The target is a HEAT repeat domain-containing protein from Streptomyces.

Target sequence: MPELTQPTEELISSTYAEDAPRIPDPVRHFIEKITFATPEEILPALRGAVAEDWTAIPVWARNLAFRLACLQRPDDPELLREAAADLLSFGPDRDHFAEDLKARAARLDG

Starting antibody Fv, numbered sequentially along each chain: VH: QVQLVQSGAEVKKPGSSVKVSCKASGGTVRSSVAHWVRQAPGQGLEWIGRINIRRGTTNYNQKFKGRATITADKSTSTAYMELSSLRSEDTAVYYCARYDRPYLDDGDYWGQGTLVTVSS VL: QIQLTQSPSSLSASVGDRVTITCSASSSRGPSYWYQQKPGKAPKAWIYFRKNLYSGVPSRFSGSGSGTDYTLTISSLQPEDFATYYCQQRYTPYVTFGGGTKVEIK

Computed backbone of the complex, before any changes:
């Protein structure tokens, strides 16, 4: 069973203020679960949440989720392209990571 | 194919309230989030707030907190925006909008706009 | 709360001119977008994630951005480009629009 559905929902539902003095419980719980999660646990939770409201998951959490999934499925070109597209939603500082993922996906295609 | 259809124009007196509706038709919008944006005559776009139709959670522009109430009926895929204590400066076209992920699907959906006129 | 300052508020240019519109955010919290709006019509999504054109947007449009500063450029202004352009930033859950730039063609 996917162990990430509830931690992801808790993270989305929580308001964690920019001025939080310590790591809020939903953030800590999400990190604890995702760091041991497989792509089969990560991707359904991530894709379900982004389909509903693609901006609901915080930027850092989306980045972490995609990175962990791609590290475990390095040979999935569609996943690499999906992760690249998400990185391009931010400032140019991460564009080179997105271009590397797209290049890796292209090599796998052909 | 997907269209956001808004309720018709309204004329209101100062101090009253208005409730504008926005219904998706002609297909399914993947995002559960509806936004409300207004534009006073000759002025720019101003975000009022949003609702996640599935979850019922709302978020508002601070300027409208206490006066704007955004609700939804998920059985009809309809979002509503109610603005209370109307003043003449609330005269505007009110738009609903639903955003999809641009790199996965076709872009934004906007309603046709609802003119709300507040006059004595 | 993020503020977006667009510059200029209006401009007049000739067909064929290169036009640049700027948008400065008080902080960079999320993706930046551009919208085109013609009189009497709803805004149309034009550029997403700083630099990517929505489908159907002519290639003479481009966007760029770094940090808190974003630009929309029209390389060779056409008569159909007469419109008001808005920058927007989405920083979950909030959305902010810039004040708009009205482009008038001489």
């Amino acid at each position: 069973m996917p162990e990430l559905t509830q931690p992801t929902e808790e993270l989305i539902s929580s308001t964690y203020a920019e001025d939080a003095p310590r790591i809020p419980d939903p953030v800590r719980h999400f990190i604890e679960k995702i760091t041991f999660a497989t792509p089969e646990e990560i991707l359904p939770a991530l894709r379900g949440a982004v389909a509903e409201d693609w901006t609901a998951i915080p930027v850092w959490a989306r980045n972490l989720a995609f990175r962990l999934a791609c590290l475990q499925r390095p040979d999935d070109p569609e996943l690499l392209r999906e992760a690249a597209a998400d990185l391009l939603s931010f400032g140019p500082d991460r564009d080179h990571f997105a271009e590397d993922l797209k290049a890796r996906a292209a090599r796998l295609d052909g | 194919q997907v269209q956001l259809v808004q309720s018709g124009a309204e004329v209101k007196k100062p101090g009253s309230s208005v409730k504008v509706s926005c219904k998706a038709s002609g297909g399914t919008v993947r995002s559960s989030v509806a936004h409300w944006v207004r534009q006073a005559p000759g002025q720019g776009l101003e975000w009022i707030g949003r609702i996640n139709i599935r979850r019922g959670t709302t978020n508002y522009n601070q300027k409208f907190k206490g006066r704007a109430t955004i609700t939804a009926d998920k059985s009809t895929s309809t979002a509503y925006m109610e603005l209370s204590s109307l003043r003449s400066e609330d005269t505007a076209v009110y738009y609903c909008a639903r955003y999809d992920r641009p790199y996965l699907d076709d872009g934004d959906y906007w309603g046709q706009g609802t003119l709300v006129t507040v006059s004595s | 709360q993020i503020q977006l300052t667009q510059s200029p508020s209006s401009l007049s240019a000739s067909v064929g001119d290169r036009v640049t519109i700027t948008c400065s955010a008080s902080s960079s919290r999320g993706p930046s977008y551009w919208y085109q709006q013609k009189p009497g019509k709803a805004p149309k999504a034009w550029i997403y994630f700083r630099k990517n054109l929505y489908s159907g947007v002519p290639s003479r449009f481009s966007g760029s951005g770094s940090g808190t500063d974003y630009t929309l450029t029209i390389s060779s202004l056409q008569p159909e480009d007469f419109a008001t352009y808005y920058c927007q930033q989405r920083y979950t859950p909030y959305v902010t629009f810039g004040g708009g730039t009205k482009v008038e063609i001489k």

All structures and outcomes here are computed rather than measured, and real binding may differ.

## Design 1: light-chain 31

On this prediction, light-chain P to L at position 31 would make binding weaker. The CDR-L1 proline only brushes target W54 and S89. With leucine the binder cannot be placed reliably, so a poor fit for the larger side chain is only a guess.

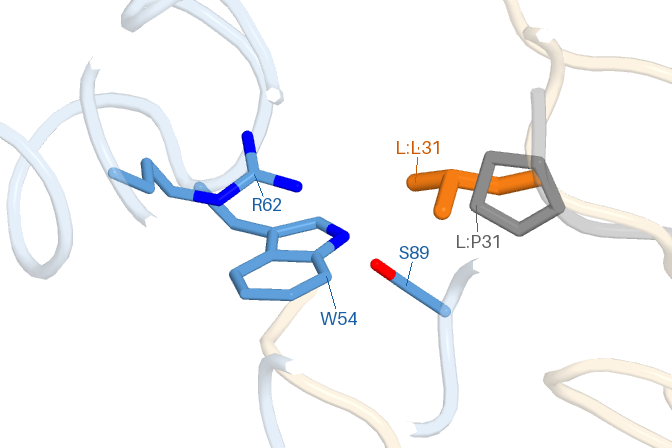
Light-chain P to L at position 31 near target W54, R62 and S89, with the old side chain gray, the new orange and the target's residues blue. Only one of the repeated predictions is pictured each time, with dashes for its possible hydrogen bonds; a bond that most other predictions lack is treated as absent in the text.

## Design 2: light-chain 49

Light-chain F to Y at position 49 is predicted to destabilize the complex. The CDR-L2 phenylalanine rests against target W54, L88 and S89. An added hydroxyl may be awkward to bury there, though the variant's position is uncertain.

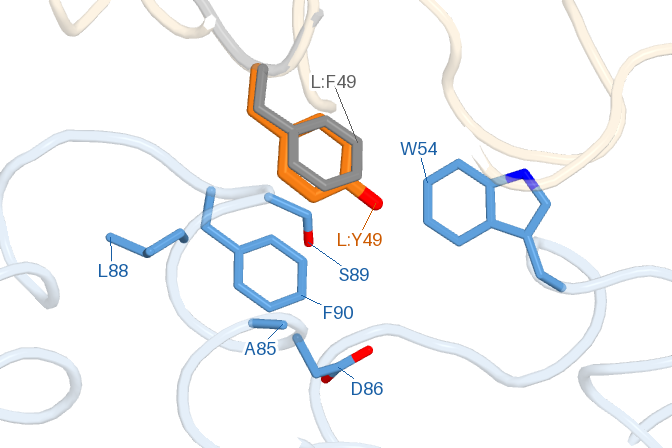
Light-chain F to Y at position 49, overlaid on the earlier pose, near target W54, L88 and S89.

## Design 3: heavy-chain 31 and 32

The binder with heavy-chain S to I at position 31 and S to D at position 32 is expected to underperform the current lead. Both CDR-H1 serines hydrogen-bond to the backbone of target E52. No dependable structure emerges, but aspartate could be unwelcome beside the acidic target E52 and D53.

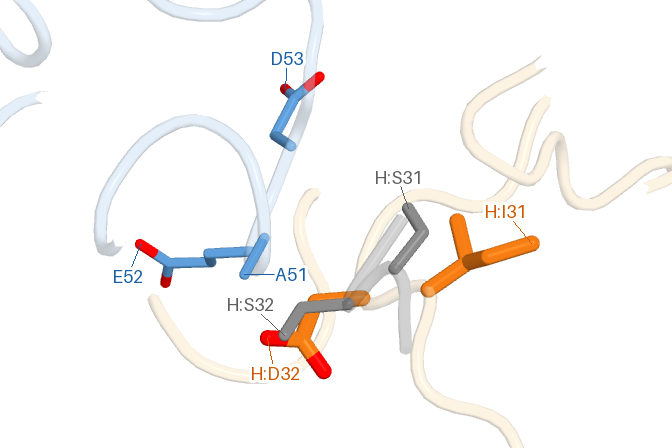
Heavy-chain S to I at position 31 and S to D at position 32, near target E52 and D53.

## Design 4: light-chain 50

The mutation is light-chain R to K at position 50, and the result is a looser predicted binder. Arginine pairs with target D95, hydrogen-bonds to the target F90 backbone and lies against target G91 and P92. Lysine gives no trustworthy pose, suggesting that charge alone cannot replace the flat, hydrogen-bonding guanidinium group.

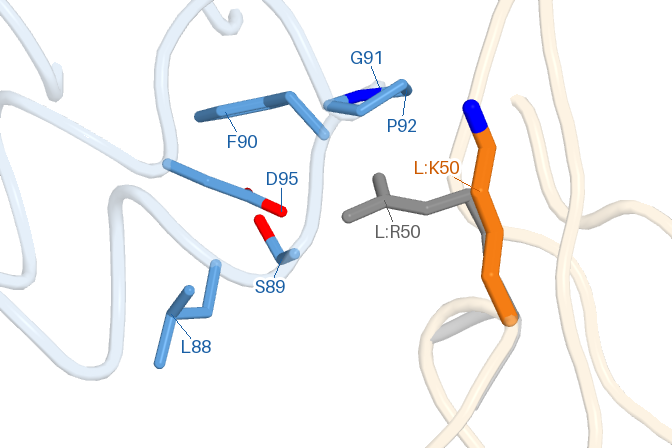
Light-chain R to K at position 50, overlaid on the earlier pose, near target F90, P92 and D95.

## Design 5: light-chain 29 and 92

Light-chain R to E at position 29 with T to G at position 92 would, on this prediction, strengthen binding. The arginine only grazes target E18, whereas the glutamate bonds backbone to backbone with target G91. In CDR-L3, glycine gives up threonine's packing against target T55 and A56 but still hydrogen-bonds to T55.

Light-chain S28 gains hydrogen bonds to target G91 and D93, as does light-chain R50 to the target L88 backbone. These gains apparently outweigh heavy-chain Y103 leaving target A85 and light-chain K51 leaving target D95. Neither mutation can be credited alone, and both enter the current lead.

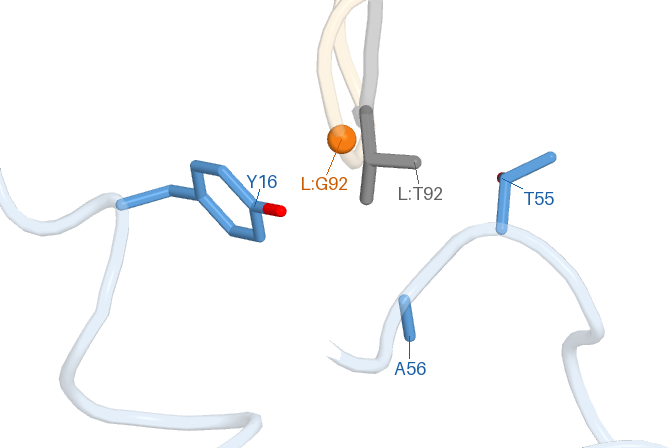
Light-chain T to G at position 92, near target Y16, T55 and A56.

## Design 6: light-chain 30 and 49

Light-chain G to A at position 30 with F to Y at position 49 destabilizes the modelled complex. The glycine skims target F90 and G91, and the phenylalanine meets target W54 and S89. The variant's placement is unresolved, and since tyrosine is unfavorable alone, alanine's share is unknown.

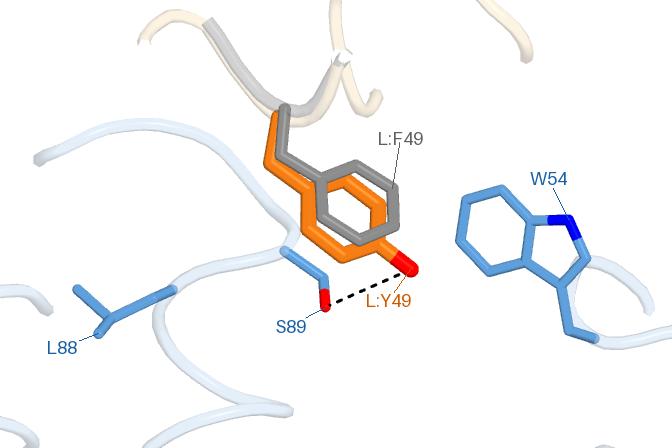
Light-chain F to Y at position 49, near target W54, L88 and S89.

## Design 7: heavy-chain 32 and 100

The binder with heavy-chain S to Y at position 32 and D to M at position 100 is predicted to trail the current lead. Tyrosine leans on target E52 without serine's backbone hydrogen bond, and methionine loses aspartate's faint contact with target A51 and W54. Light-chain S28 also releases target D93, so lost hydrogen bonding is a plausible cause.

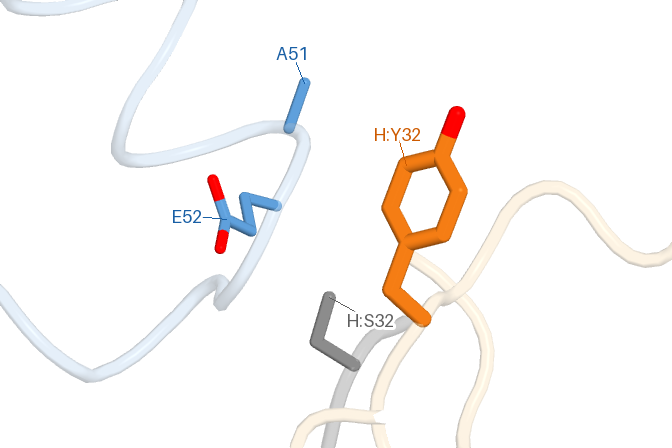
Heavy-chain S to Y at position 32, near target A51 and E52.

## Design 8: heavy-chain 54 and 99

Here the mutations are heavy-chain R to K at position 54 and Y to F at position 99, and the computed binding is tighter. In CDR-H2, lysine keeps the salt bridge to target E52 and adds packing against it. In CDR-H3, phenylalanine just reaches target W54, where tyrosine has no lasting contact. These modest changes do not reveal which mutation matters, and both join the current lead.

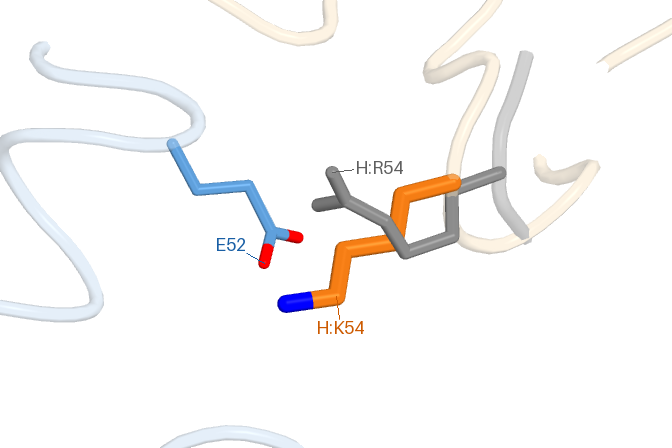
Heavy-chain R to K at position 54, beside target E52.

## Design 9: heavy-chain 50

As modelled, heavy-chain R to K at position 50 would weaken binding. Either residue forms a salt bridge with target D53, so the contacts leave the difference unexplained.

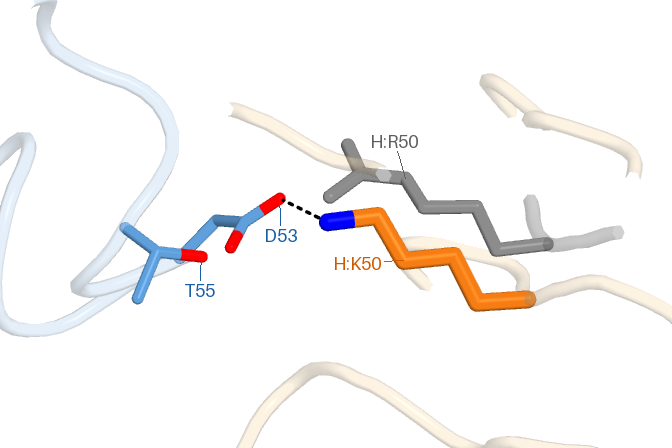
Heavy-chain R to K at position 50, near target D53 and T55.

## Design 10: heavy-chain 33 and 101

Heavy-chain V to Y at position 33 with R to W at position 101 is predicted to destabilize the complex greatly. Valine sits against target D53, while arginine lies along target V50 and W54 and pairs with target D86. The aromatic replacements may crowd this surface, but no reliable structure confirms it.

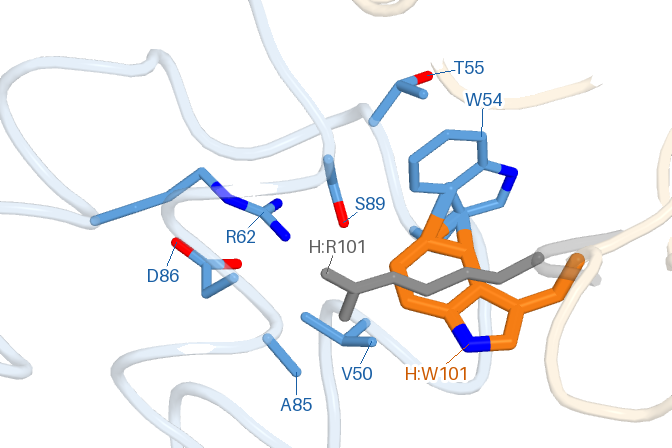
Heavy-chain R to W at position 101, near target V50, W54 and D86.

## Design 11: heavy-chain 101

The binder with heavy-chain R to Y at position 101 roughly matches the current lead in predicted binding. Tyrosine preserves the packing against target V50 and W54. It loses the salt bridge to target D86 but removes a positive charge near target R62, effects that may cancel. Other contacts also trade off: light-chain K51 regains target D95, while CDR-L1 loses contacts with target F90, G91 and D93. The arginine stays.

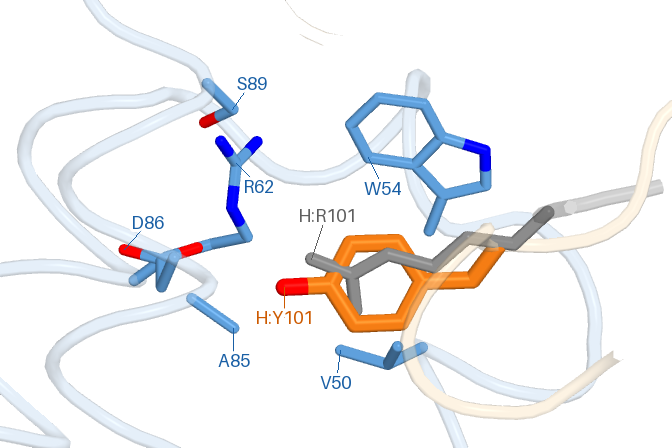
Heavy-chain R to Y at position 101, near target V50, W54, R62 and D86.

## Design 12: light-chain 31

The mutation is light-chain P to S at position 31, and the result is a far tighter predicted binder. Serine retains proline's packing against target W54 and F90 and adds a hydrogen bond to the target S89 backbone. Light-chain E29 now forms a salt bridge with target R94, and light-chain G30 takes over its backbone bond to target G91. Proline is rigid and cannot donate a hydrogen bond, so serine probably lets the loop settle more favorably. This becomes the current lead.

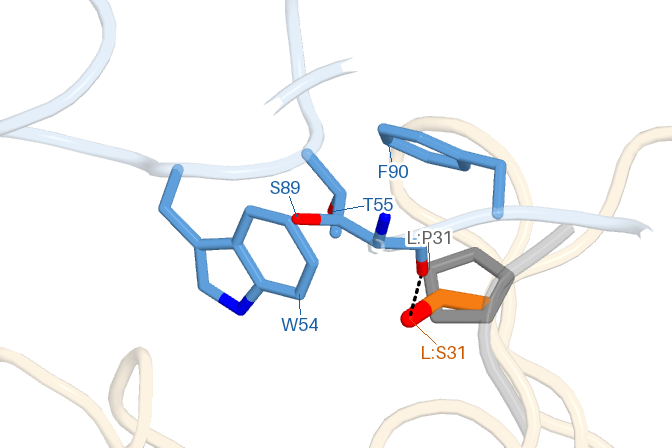
Light-chain P to S at position 31, near target W54, S89 and F90.

## Design 13: light-chain 31

On this prediction, light-chain S to G at position 31 would make binding much weaker. Serine's packing and hydrogen bond give way to glancing contact with target S89, F90 and G91. Light-chain E29 loses target R94, and light-chain Y91 leaves target Y16. Serine's benefit therefore seems to require its side chain, beyond the removal of proline.

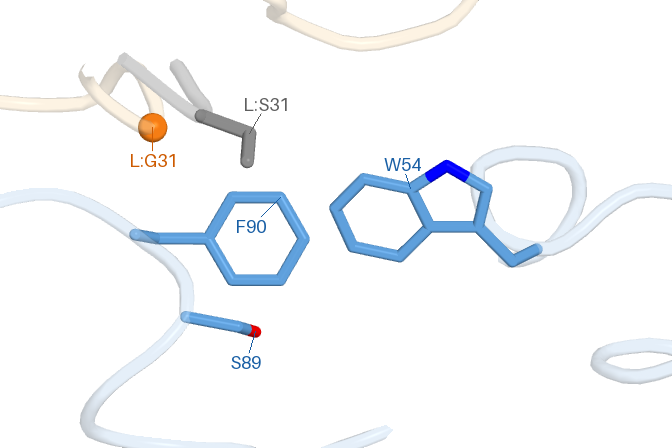
Light-chain S to G at position 31, near target W54, S89 and F90.

## Design 14: light-chain 49 and 50

Light-chain F to N at position 49 with R to N at position 50 strongly destabilizes the computed complex. Light-chain N49 bonds to the target L88 backbone and meets target S89 and F90, but loses target W54. Light-chain N50 merely grazes target P92, forfeiting arginine's hydrogen bonds and its bridge to target D95. Despite some gains elsewhere, CDR-L1 also loses its bonds to target G91, D93 and R94. Short, neutral side chains seem unable to hold this target loop as well.

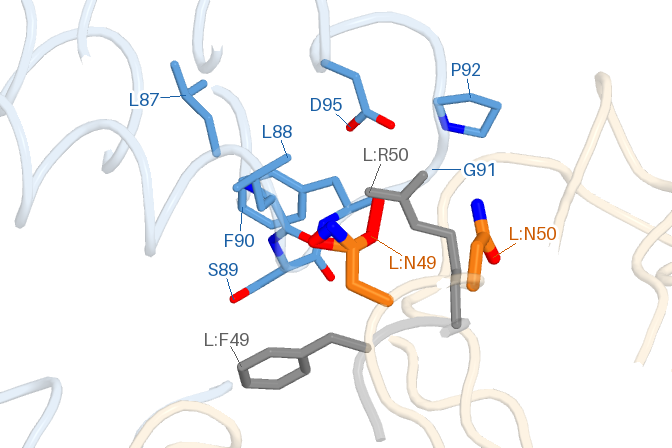
Light-chain F to N at position 49 and R to N at position 50, near target L88, S89, P92 and D95.

## Design 15: light-chain 29 and 49

The binder with light-chain E to G at position 29 and F to Y at position 49 is expected to underperform the current lead. Glycine cannot form the salt bridge with target R94. Tyrosine still rests against target W54 and S89, but given its earlier result alone, either mutation may contribute.

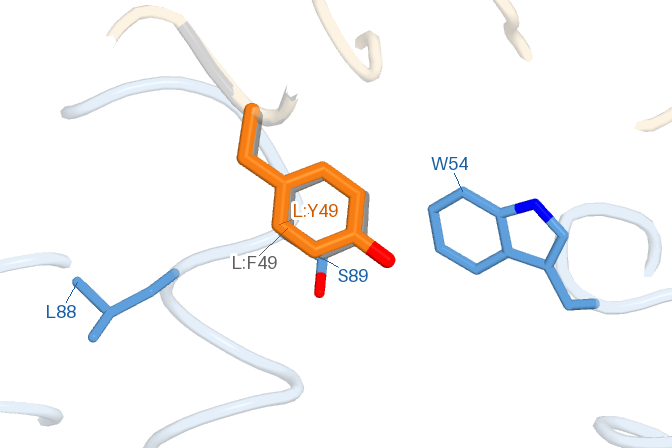
Light-chain F to Y at position 49, beside target W54, L88 and S89.

## Design 16: light-chain 49

Here the mutation is light-chain F to S at position 49, and the modelled binding is looser. Serine keeps contact with target S89 but not W54, suggesting that ring packing against the tryptophan matters.

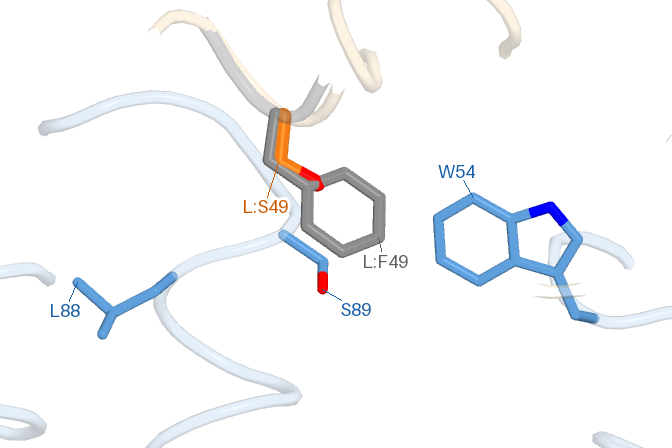
Light-chain F to S at position 49, near target W54, L88 and S89.

## What the predictions favor

Design 12 is the best overall, with far better predicted binding than the start. It carries light-chain E29, S31 and G92 and heavy-chain K54 and F99.

Final sequence: VH: QVQLVQSGAEVKKPGSSVKVSCKASGGTVRSSVAHWVRQAPGQGLEWIGRINIKRGTTNYNQKFKGRATITADKSTSTAYMELSSLRSEDTAVYYCARFDRPYLDDGDYWGQGTLVTVSS VL: QIQLTQSPSSLSASVGDRVTITCSASSSEGSSYWYQQKPGKAPKAWIYFRKNLYSGVPSRFSGSGSGTDYTLTISSLQPEDFATYYCQQRYGPYVTFGGGTKVEIK

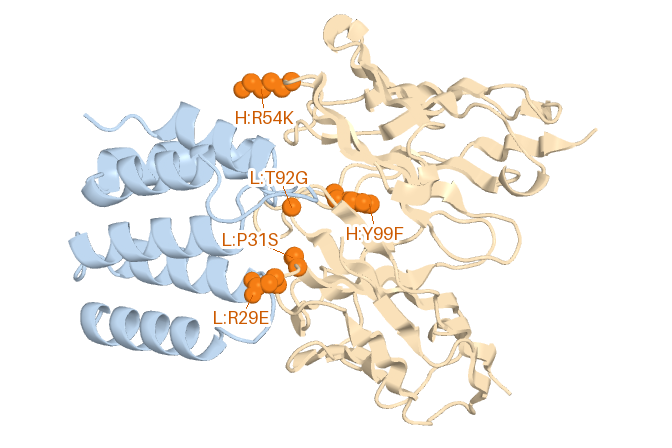
The final complex, with the target pale blue, the binder pale orange and side chains that differ from the start as orange spheres.

Along target L88 to D95, the predictions favor backbone hydrogen bonds supported by complementary charges. Light-chain 31 does best as a small, polar serine, and light-chain 50 as an arginine reaching both the backbone and target D95. Light-chain E29 faces target R94, and a phenylalanine at light-chain 49 covers target W54.

The acidic target E9, E52 and D53 suit basic residues at heavy-chain 50, 54 and 55, with arginine preferred at 50. Heavy-chain S32 adds a backbone bond to target E52, and heavy-chain 101 can cover target V50 and W54 with either arginine or tyrosine.

The predictions disfavor glycine, leucine or proline at light-chain 31, tyrosine or serine at light-chain 49, and lysine at position 50 of either chain. Bulky or acidic replacements at heavy-chain 31 to 33 also fare poorly, though that evidence comes only from paired mutations.